User: The target is a MATH domain-containing protein from Brassicaceae, possibly just one domain of it.

Target sequence: MKQGREGREDGKVLKSVQRKLHKDSMGKQYEKRITWVIKNFSSLQTEKIYSDYFVVGGCKWRLTAYPKGYKVDNCLSLFLEVAHHGSLPSGWRRHTRYLLTIVNQHSAKNSKRHESQQWFDKKWPSRGRHSRCSLDELHAADGGFLVNGELKIVAEVDVVEVIGKLDVTEDSSTITEAMDVNEFQLLPSQGKSVRLVFKRHPEIASGFLPKNPVLRTGYMSFLLSLIGTMCQAPHELSKDDISSVYGALEFMTEAGFNLDWLEEKVDELSENKEIGETRLQAMEEELKGLKLRCSDMEALVEMEKARVSSAKSPLTFDDVV

Starting binder: SRRRKLKLLQENLELAQYYIAVFEEELKNPDNSDEDKEQFRKFIVFDRRVERRLKRKIRELLQ

Folding the sequences together gives this model.
């Protein structure tokens, strides 16, 4: 079973697999250790920052840091968060033991540690703590927390029990970093496009019916792909392509998207294509007629060449005389 | 440029392939309703068409 199919994914709840994984490590060992280095920490002006996603116990997680504190002043607040928790199916829960460490890089004894074991669910998708040191202590040049402007955070995570669907298999980590735009979970590469769509059409999803998070992602990705199809050069769009676009519009409108603005664009595209085809057909008929007239003229020229050649036959001596 | 155009086509191809894999995995998920699974199948059909188009364009660009 350890071979050979890359991308094999398991959608089942894996409570039994998780018990097996943790039984031999019931001591003080954590299932996974993640190091998060925050560069240029002293110059951060954002309210919060996220780590990359990581997988533990078949579930996706991330760390959230508030460089200036969450609902408190003068500290760093650090949380372990279930990835895409707003998109998980109803009834999900994760029982997870974790140790979050703000590393003192000069002396491990001075590191700030928070260890807990908690259920994560819809009400509590994130768990964490404020640092027990001031921001002055954290930023101190020789205090050991910042080295070369970088702050080091270590998360050690052990998933004890999972209720609900698993996100991924343990061996599936990676470049798939999702982000949330208006309750749609998308890849970072799609973020700019989706933000523009919502900026231009803020009511686009006001009646949108699907609640399944992956289905919501599917519909939005489908919309972006449709728009991309419409951005092709006009010569590359067939009547079949335009027909498919209309089918897609109906499909998305039935799901509750407000897409009148897009339908208008498709109508314009279809009309311009039909006008162009009619014009082309008319030009082709004219060209056919001109070619026929050229052929007729060529025949007349050949006839006249023959007449001229006859008339230029030289006179014989007998003719002259 | 040709290099930039190729990079964009490859990125879009990878995106289509990524979503196909995501939706195919959701077809195996017993928690999804038959209605949701049907929608995932429709997304797969569409993304397969996009994949074929992008592969063709990449081949043409590399000629």
């Amino acid at each position: 079973m350890k071979q050979g199919r890359e991308g094999r994914e398991d959608g089942k709840v894996l409570k039994s697999v998780q018990r097996k994984l943790h039984k031999d490590s019931m001591g003080k060992q954590y299932e996974k250790r993640i190091t998060w280095v925050i560069k240029n920490f002293s110059s951060l002006q954002t309210e919060k920052i996220y780590s990359d996603y990581f997988v533990v116990g078949g579930c996706k997680w991330r760390l959230t840091a508030y460089p200036k504190g969450y609902k408190v002043d003068n500290c760093l607040s650090l949380f372990l968060e279930v990835a895409h928790h707003g998109s998980l199916p109803s009834g999900w829960r994760r029982h997870t033991r974790y140790l979050l460490t703000i590393v003192n890089q000069h002396s491990a004894k001075n590191s700030k540690r928070h260890e807990s074991q908690q259920w994560f669910d819809k009400k509590w998708p994130s768990r964490g703590r404020h640092s027990r040191c001031s921001l002055d202590e954290l930023h101190a040049a020789d205090g050991g927390f910042l080295v070369n402007g970088e702050l080091k955070i270590v998360a050690e995570v052990d998933v004890v029990e999972v209720i609900g669907k698993l996100d991924v298999t343990e061996d599936s980590s990676t470049i798939t970093e999702a982000m949330d735009v208006n309750e749609f979970q998308l890849l970072p590469s799609q973020g700019k496009s989706v933000r523009l769509v919502f900026k231009r059409h803020p009511e686009i999803a006001s009646g949108f019916l699907p609640k399944n998070p992956v289905l919501r992602t599917g519909y939005m990705s489908f919309l972006l792909s449709l728009i991309g199809t419409m951005c092709q050069a006009p010569h590359e769009l067939s009547k079949d392509d335009i027909s498919s676009v209309y089918g897609a519009l109906e499909f998305m409108t039935e799901a509750g998207f407000n897409l009148d603005w897009l339908e208008e664009k498709v109508d314009e595209l279809s009309e311009n294509k039909e006008i162009g085809e009619t014009r082309l057909q008319a030009m082709e008929e004219e060209l056919k007629g001109l070619k026929l007239r050229c052929s007729d003229m060529e025949a007349l020229v050949e006839m006249e060449k023959a007449r001229v050649s006859s008339a230029k036959s030289p006179l014989t001596f007998d003719d002259v005389v | 440029s040709r290099r930039r155009k190729l990079k964009l086509l490859q990125e879009n191809l990878e995106l289509a392939q990524y979503y196909i894999a995501v939706f195919e995995e959701e077809l195996k998920n017993p928690d999804n309703s038959d209605e949701d699974k049907e929608q995932f199948r429709k997304f797969i059909v569409f993304d397969r068409r996009v994949e074929r188009r992008l592969k063709r364009k990449i081949r043409e660009l590399l000629q």

Model: All structures and binding effects here are computed predictions, not measurements.

User: I only have budget for variants predicted to improve binding. Does p.Tyr18Lys qualify?

Model: It doesn't; predicted binding goes down. Tyr18, in the binder's first helix, rests against target Leu187. Lysine keeps no lasting contact and the binder moves, suggesting that the ring suits this hydrophobic spot better than a flexible, charged chain.

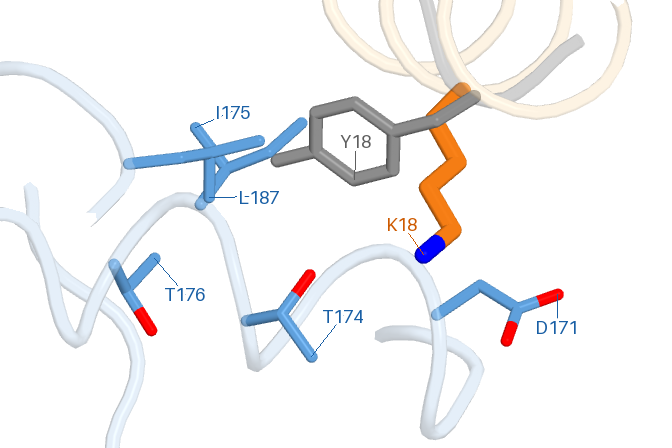
The p.Tyr18Lys site near target Ile175 and Leu187, with the old side chain gray, the new one orange and target residues blue. Only one of the repeated predictions is pictured each time, with dashes for its possible hydrogen bonds; the description keeps to bonds found in a majority of the models.

User: Assess whether p.Leu15Val damages binding in the model.

Model: It doesn't; predicted binding is stable. Leu15, also in the first helix, contacts target Leu187 and Gln190. The shorter valine keeps only Leu187, which binder Tyr19 now reaches too, perhaps compensating. The starting design remains the reference.

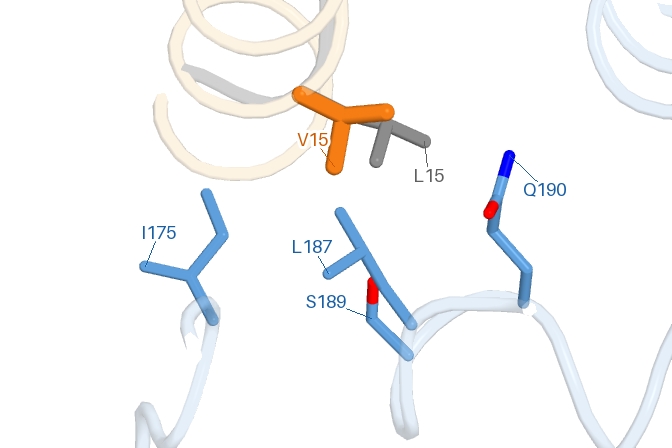
The p.Leu15Val site with target Leu187 and Gln190, the old binder overlaid on the new pose.

User: Does p.Phe46Asn bring about stronger predicted binding than the reference?

Model: Yes, much stronger binding is predicted. Phe46, in the binder's second helix, lies against target Phe222 and Ser225. Asparagine keeps the Phe222 contact and hydrogen-bonds to Ser225, so a small amide probably suits that hydroxyl better than a nonpolar ring. Binder Tyr19 also gains packing with target Leu187, and binder Gln39 with target Tyr219. This design becomes the reference.

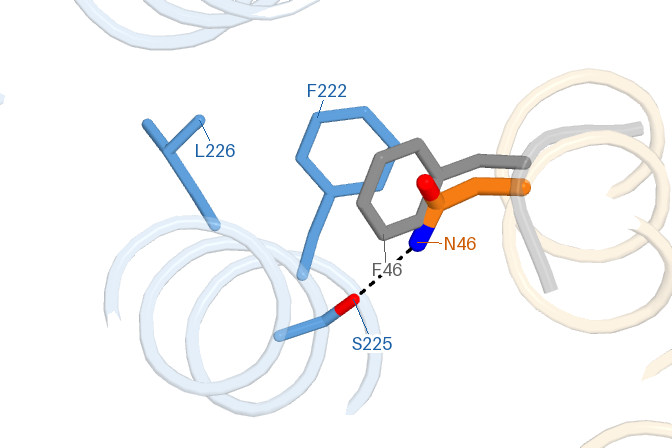
The p.Phe46Asn site with target Phe222, Ser225 and Leu226.

User: Is the p.Tyr19Ser variant expected to bind less well than the reference?

Model: Yes, far less well in the prediction. From the first helix, Tyr19 touches target Leu187, Gln190, Thr217 and Ser221 and hydrogen-bonds to Gln190. With serine, the binder cannot be placed reliably, so its new contacts are unknown. Serine retains a hydroxyl but presumably lacks the necessary reach and surface.

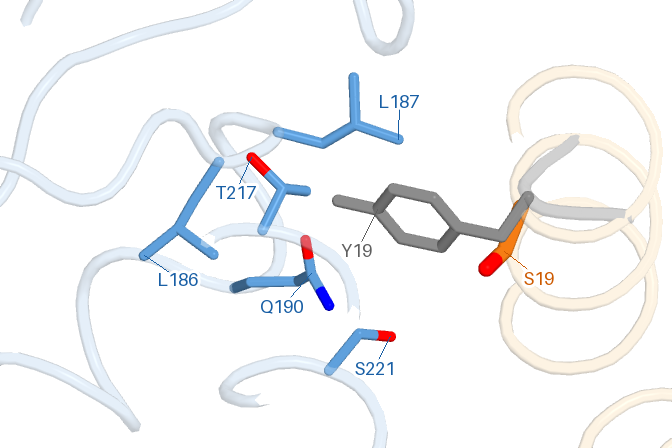
The p.Tyr19Ser variant overlaid on the earlier pose, with target Leu187, Gln190, Thr217 and Ser221.

User: Summarise the predicted binding consequence of p.Glu14Val.

Model: Essentially unaltered binding is predicted. Glu14, in the first helix, only grazes target Ile175. Valine, though hydrophobic, finds no consistent partner, so this position seems peripheral. Glutamate stays.

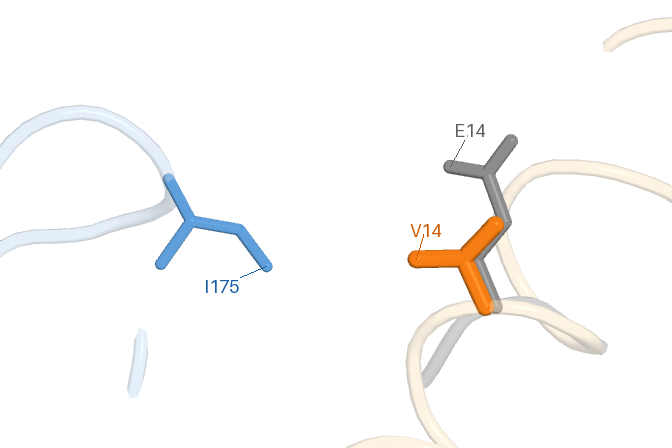
The p.Glu14Val site with target Ile175.

User: Does p.Phe43Trp qualify for my budget as a predicted improvement?

Model: It doesn't; modelled binding falls. Phe43, in the second helix, nestles among target Leu215, Gly218, Tyr219, Phe222 and Phe251. Tryptophan adds a hydrogen bond to Tyr219 but loses Leu215, and the binder repositions. Binder Lys5, Leu8 and Asn12 pick up contacts, while binder Leu15 loses packing with target Gln190, and binder Tyr18 and Tyr19 lose target Leu187. The larger ring probably cannot fit without dislodging the first helix.

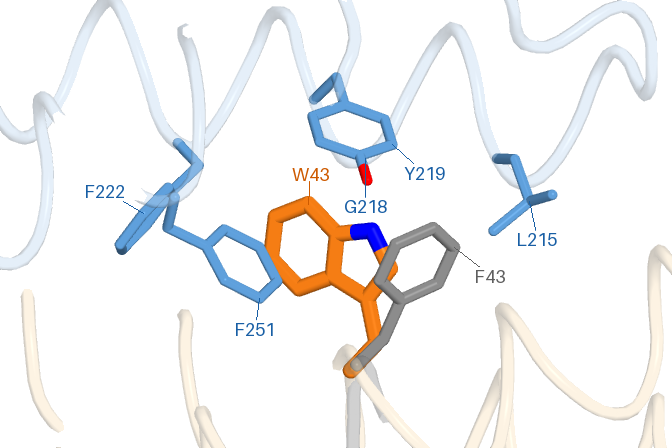
The p.Phe43Trp site with target Leu215, Gly218, Tyr219, Phe222 and Phe251, the old binder overlaid on the new pose.

User: Assess whether p.Lys42Val harms predicted binding.

Model: It doesn't; predicted binding improves. Both side chains at this second-helix position lean on target Phe251, so the contacts alone don't explain the gain. A compact, uncharged group may suit that aromatic surface better. The reference now carries p.Lys42Val+p.Phe46Asn.

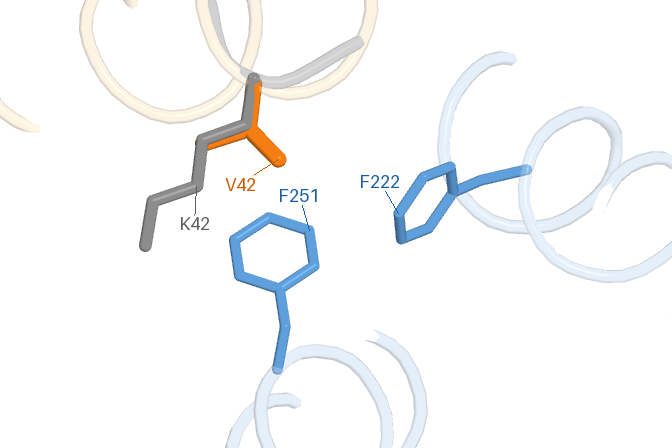
The p.Lys42Val site with target Phe222 and Phe251, the old binder overlaid on the new pose.

User: Does p.Phe40Ile give stronger modelled binding than the reference?

Model: No; predicted binding roughly matches it. Phe40, in the second helix, covers target Val214 and Leu215. Isoleucine keeps only Leu215 as the pose adjusts, suggesting that a smaller hydrophobic group suffices. Phenylalanine stays.

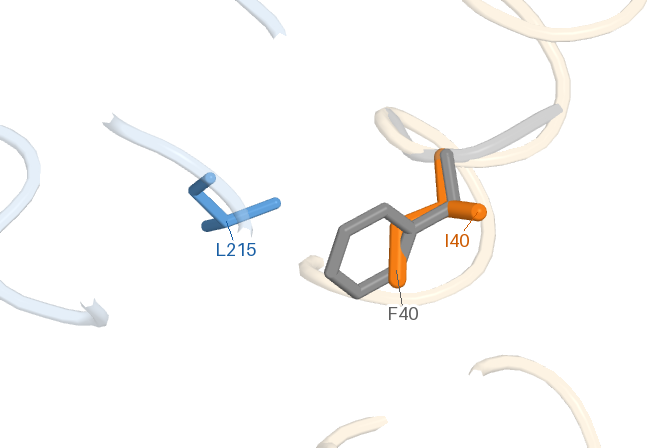
The p.Phe40Ile site with target Leu215, the old binder overlaid on the new pose.

User: Is the p.Val22Ile variant predicted to bind less well?

Model: No, about as well in the model. Val22, in the first helix, brushes target His84 and Val214. Isoleucine brushes only Val214, with some movement of the binder. The extra carbon apparently adds no useful packing, and valine stays.

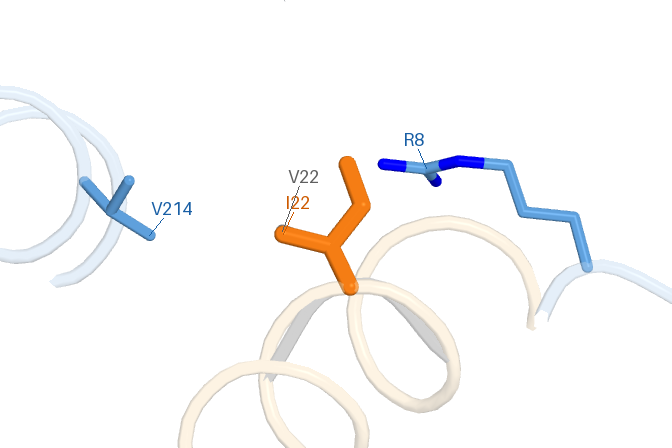
The p.Val22Ile site with target Arg8 and Val214, the old binder overlaid on the new pose.

User: Summarise what p.Glu25Leu does to predicted binding.

Model: Little change is predicted. Glu25, late in the first helix, makes only glancing contact with target His84 and Gly86. The pose changes, but leucine finds no stable partner for its hydrophobic surface. The reference stands.

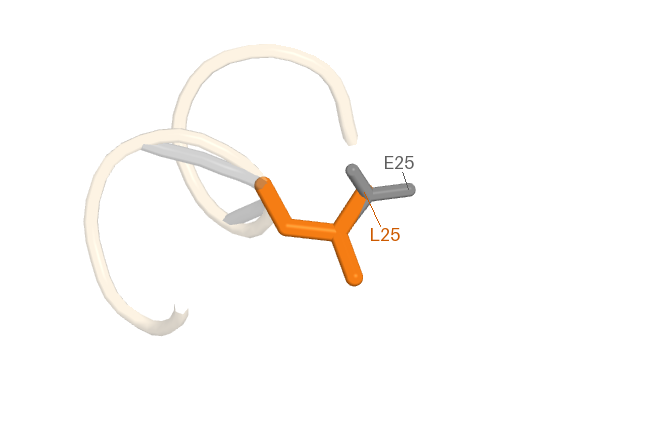
The p.Glu25Leu site, the old binder overlaid on the new pose, with no target residue close enough to draw.

User: Does p.Leu15Phe qualify as a predicted improvement?

Model: It doesn't; predicted binding drops. In the current reference, Leu15 packs against target Gln190, whereas phenylalanine meets target Ile175, Leu187 and Ser189. Valine also lost Gln190 without a clear cost, so that loss alone is an unlikely explanation. The ring may fit awkwardly despite touching more residues.

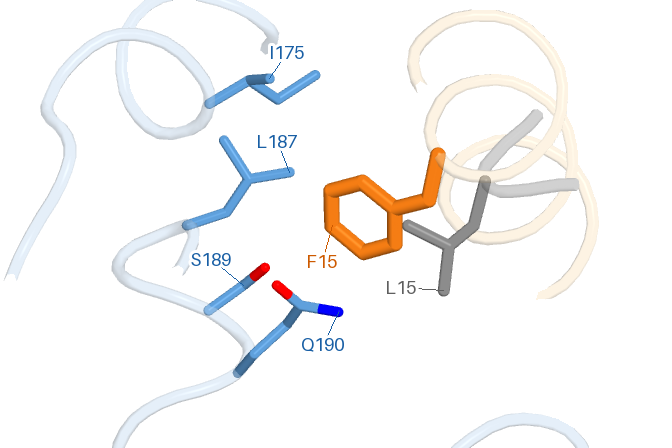
The p.Leu15Phe site with target Ile175, Leu187, Ser189 and Gln190.

User: Assess whether p.Tyr19Asn damages modelled binding.

Model: It does; predicted binding suffers. Asparagine gives up tyrosine's hydrogen bond to target Gln190 and its packing with Gln190 and Thr217, and only skims Ser221. A new contact between binder Val42 and target Phe222 doesn't compensate. As with serine, a short polar side chain seems unable to span this site.

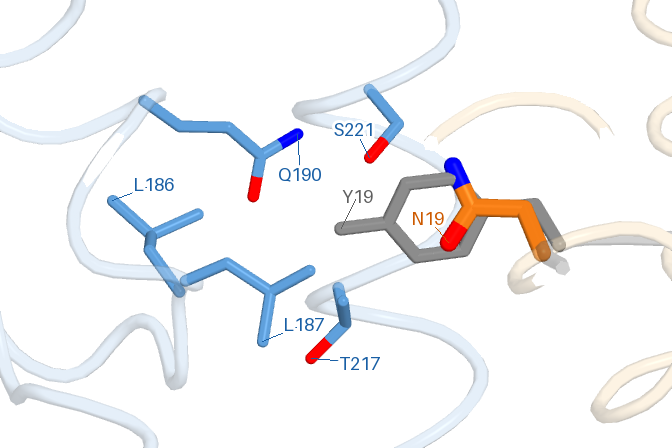
The p.Tyr19Asn site with target Leu187, Gln190, Thr217 and Ser221.

User: Does p.Glu25Arg bring about stronger predicted binding?

Model: No; modelled binding stays level with the reference. The binder shifts, and arginine replaces glutamate's faint contacts with target His84 and Gly86 with nothing lasting. Negative, positive and hydrophobic side chains all fare alike, suggesting that this position contributes little. Glutamate stays.

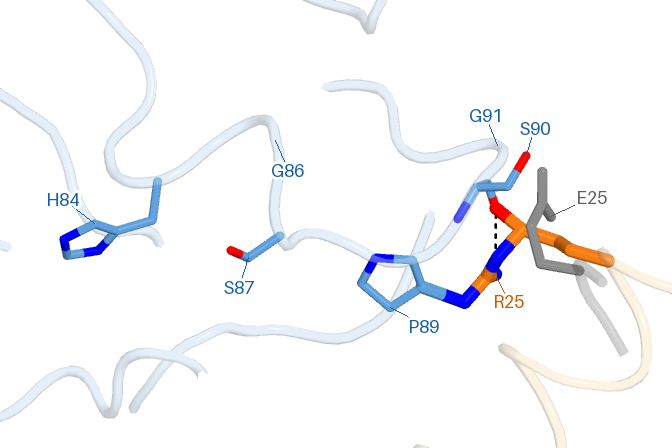
The p.Glu25Arg site with target His84, Gly86, Ser87 and Pro89.

User: Is the p.Phe23Ile variant expected to bind less well than the reference?

Model: Yes, the prediction is weaker binding. Phe23, in the first helix, lies on target Val214 and Gly218, and isoleucine holds neither. Glycine's lack of a side chain leaves a hollow that a flat ring can probably reach but a shorter, branched group cannot.

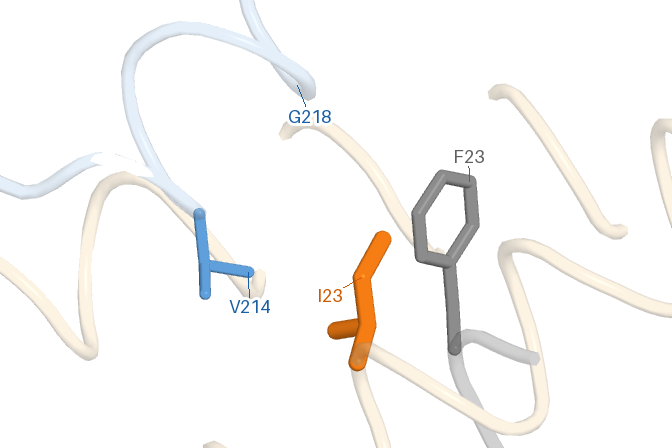
The p.Phe23Ile site with target Val214 and Gly218.

User: Which design is best overall?

Model: It is p.Lys42Val+p.Phe46Asn, predicted to bind far better than the starting design, with a confidently modelled interface.

Final binder: SRRRKLKLLQENLELAQYYIAVFEEELKNPDNSDEDKEQFRVFIVNDRRVERRLKRKIRELLQ

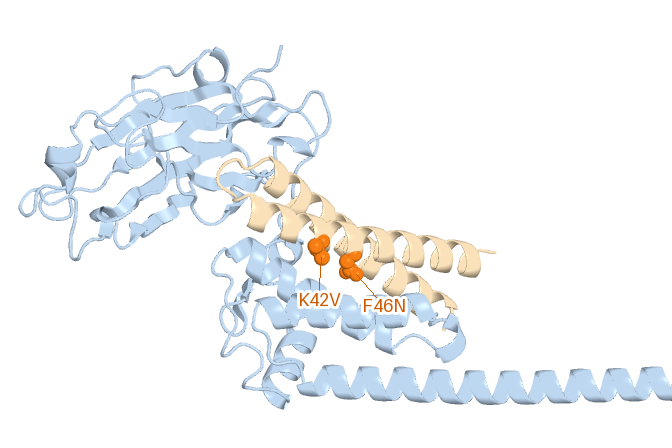
The whole final complex, target pale blue and binder pale orange, with the p.Lys42Val+p.Phe46Asn side chains as orange spheres.

User: What does this target want from a binder?

Model: The predictions favor aromatic side chains along the target helix that includes Val214 to Ser225. Binder Phe43 fits around target Gly218, Tyr219 and Phe222, Phe23 covers target Val214 and Gly218, and Tyr19 bridges target Thr217 and Ser221 to Gln190. Beside them, binder Tyr18 rests on target Leu187.

They also favor a small hydrogen-bonding residue at binder position 46, facing target Ser225, and a compact hydrophobic one at 42, against target Phe251. Binder position 15 accepts leucine or valine, and 40 phenylalanine or isoleucine, while 14, 22 and 25 offer no gain with the substitutions tried. Polar links from binder Asn32, Gln39, Arg53 and Lys57 complete the modelled interface, though their importance is untested.

The predictions argue against bulkier rings at binder positions 15 and 43, lysine at 18, short polar residues at 19 and isoleucine at 23.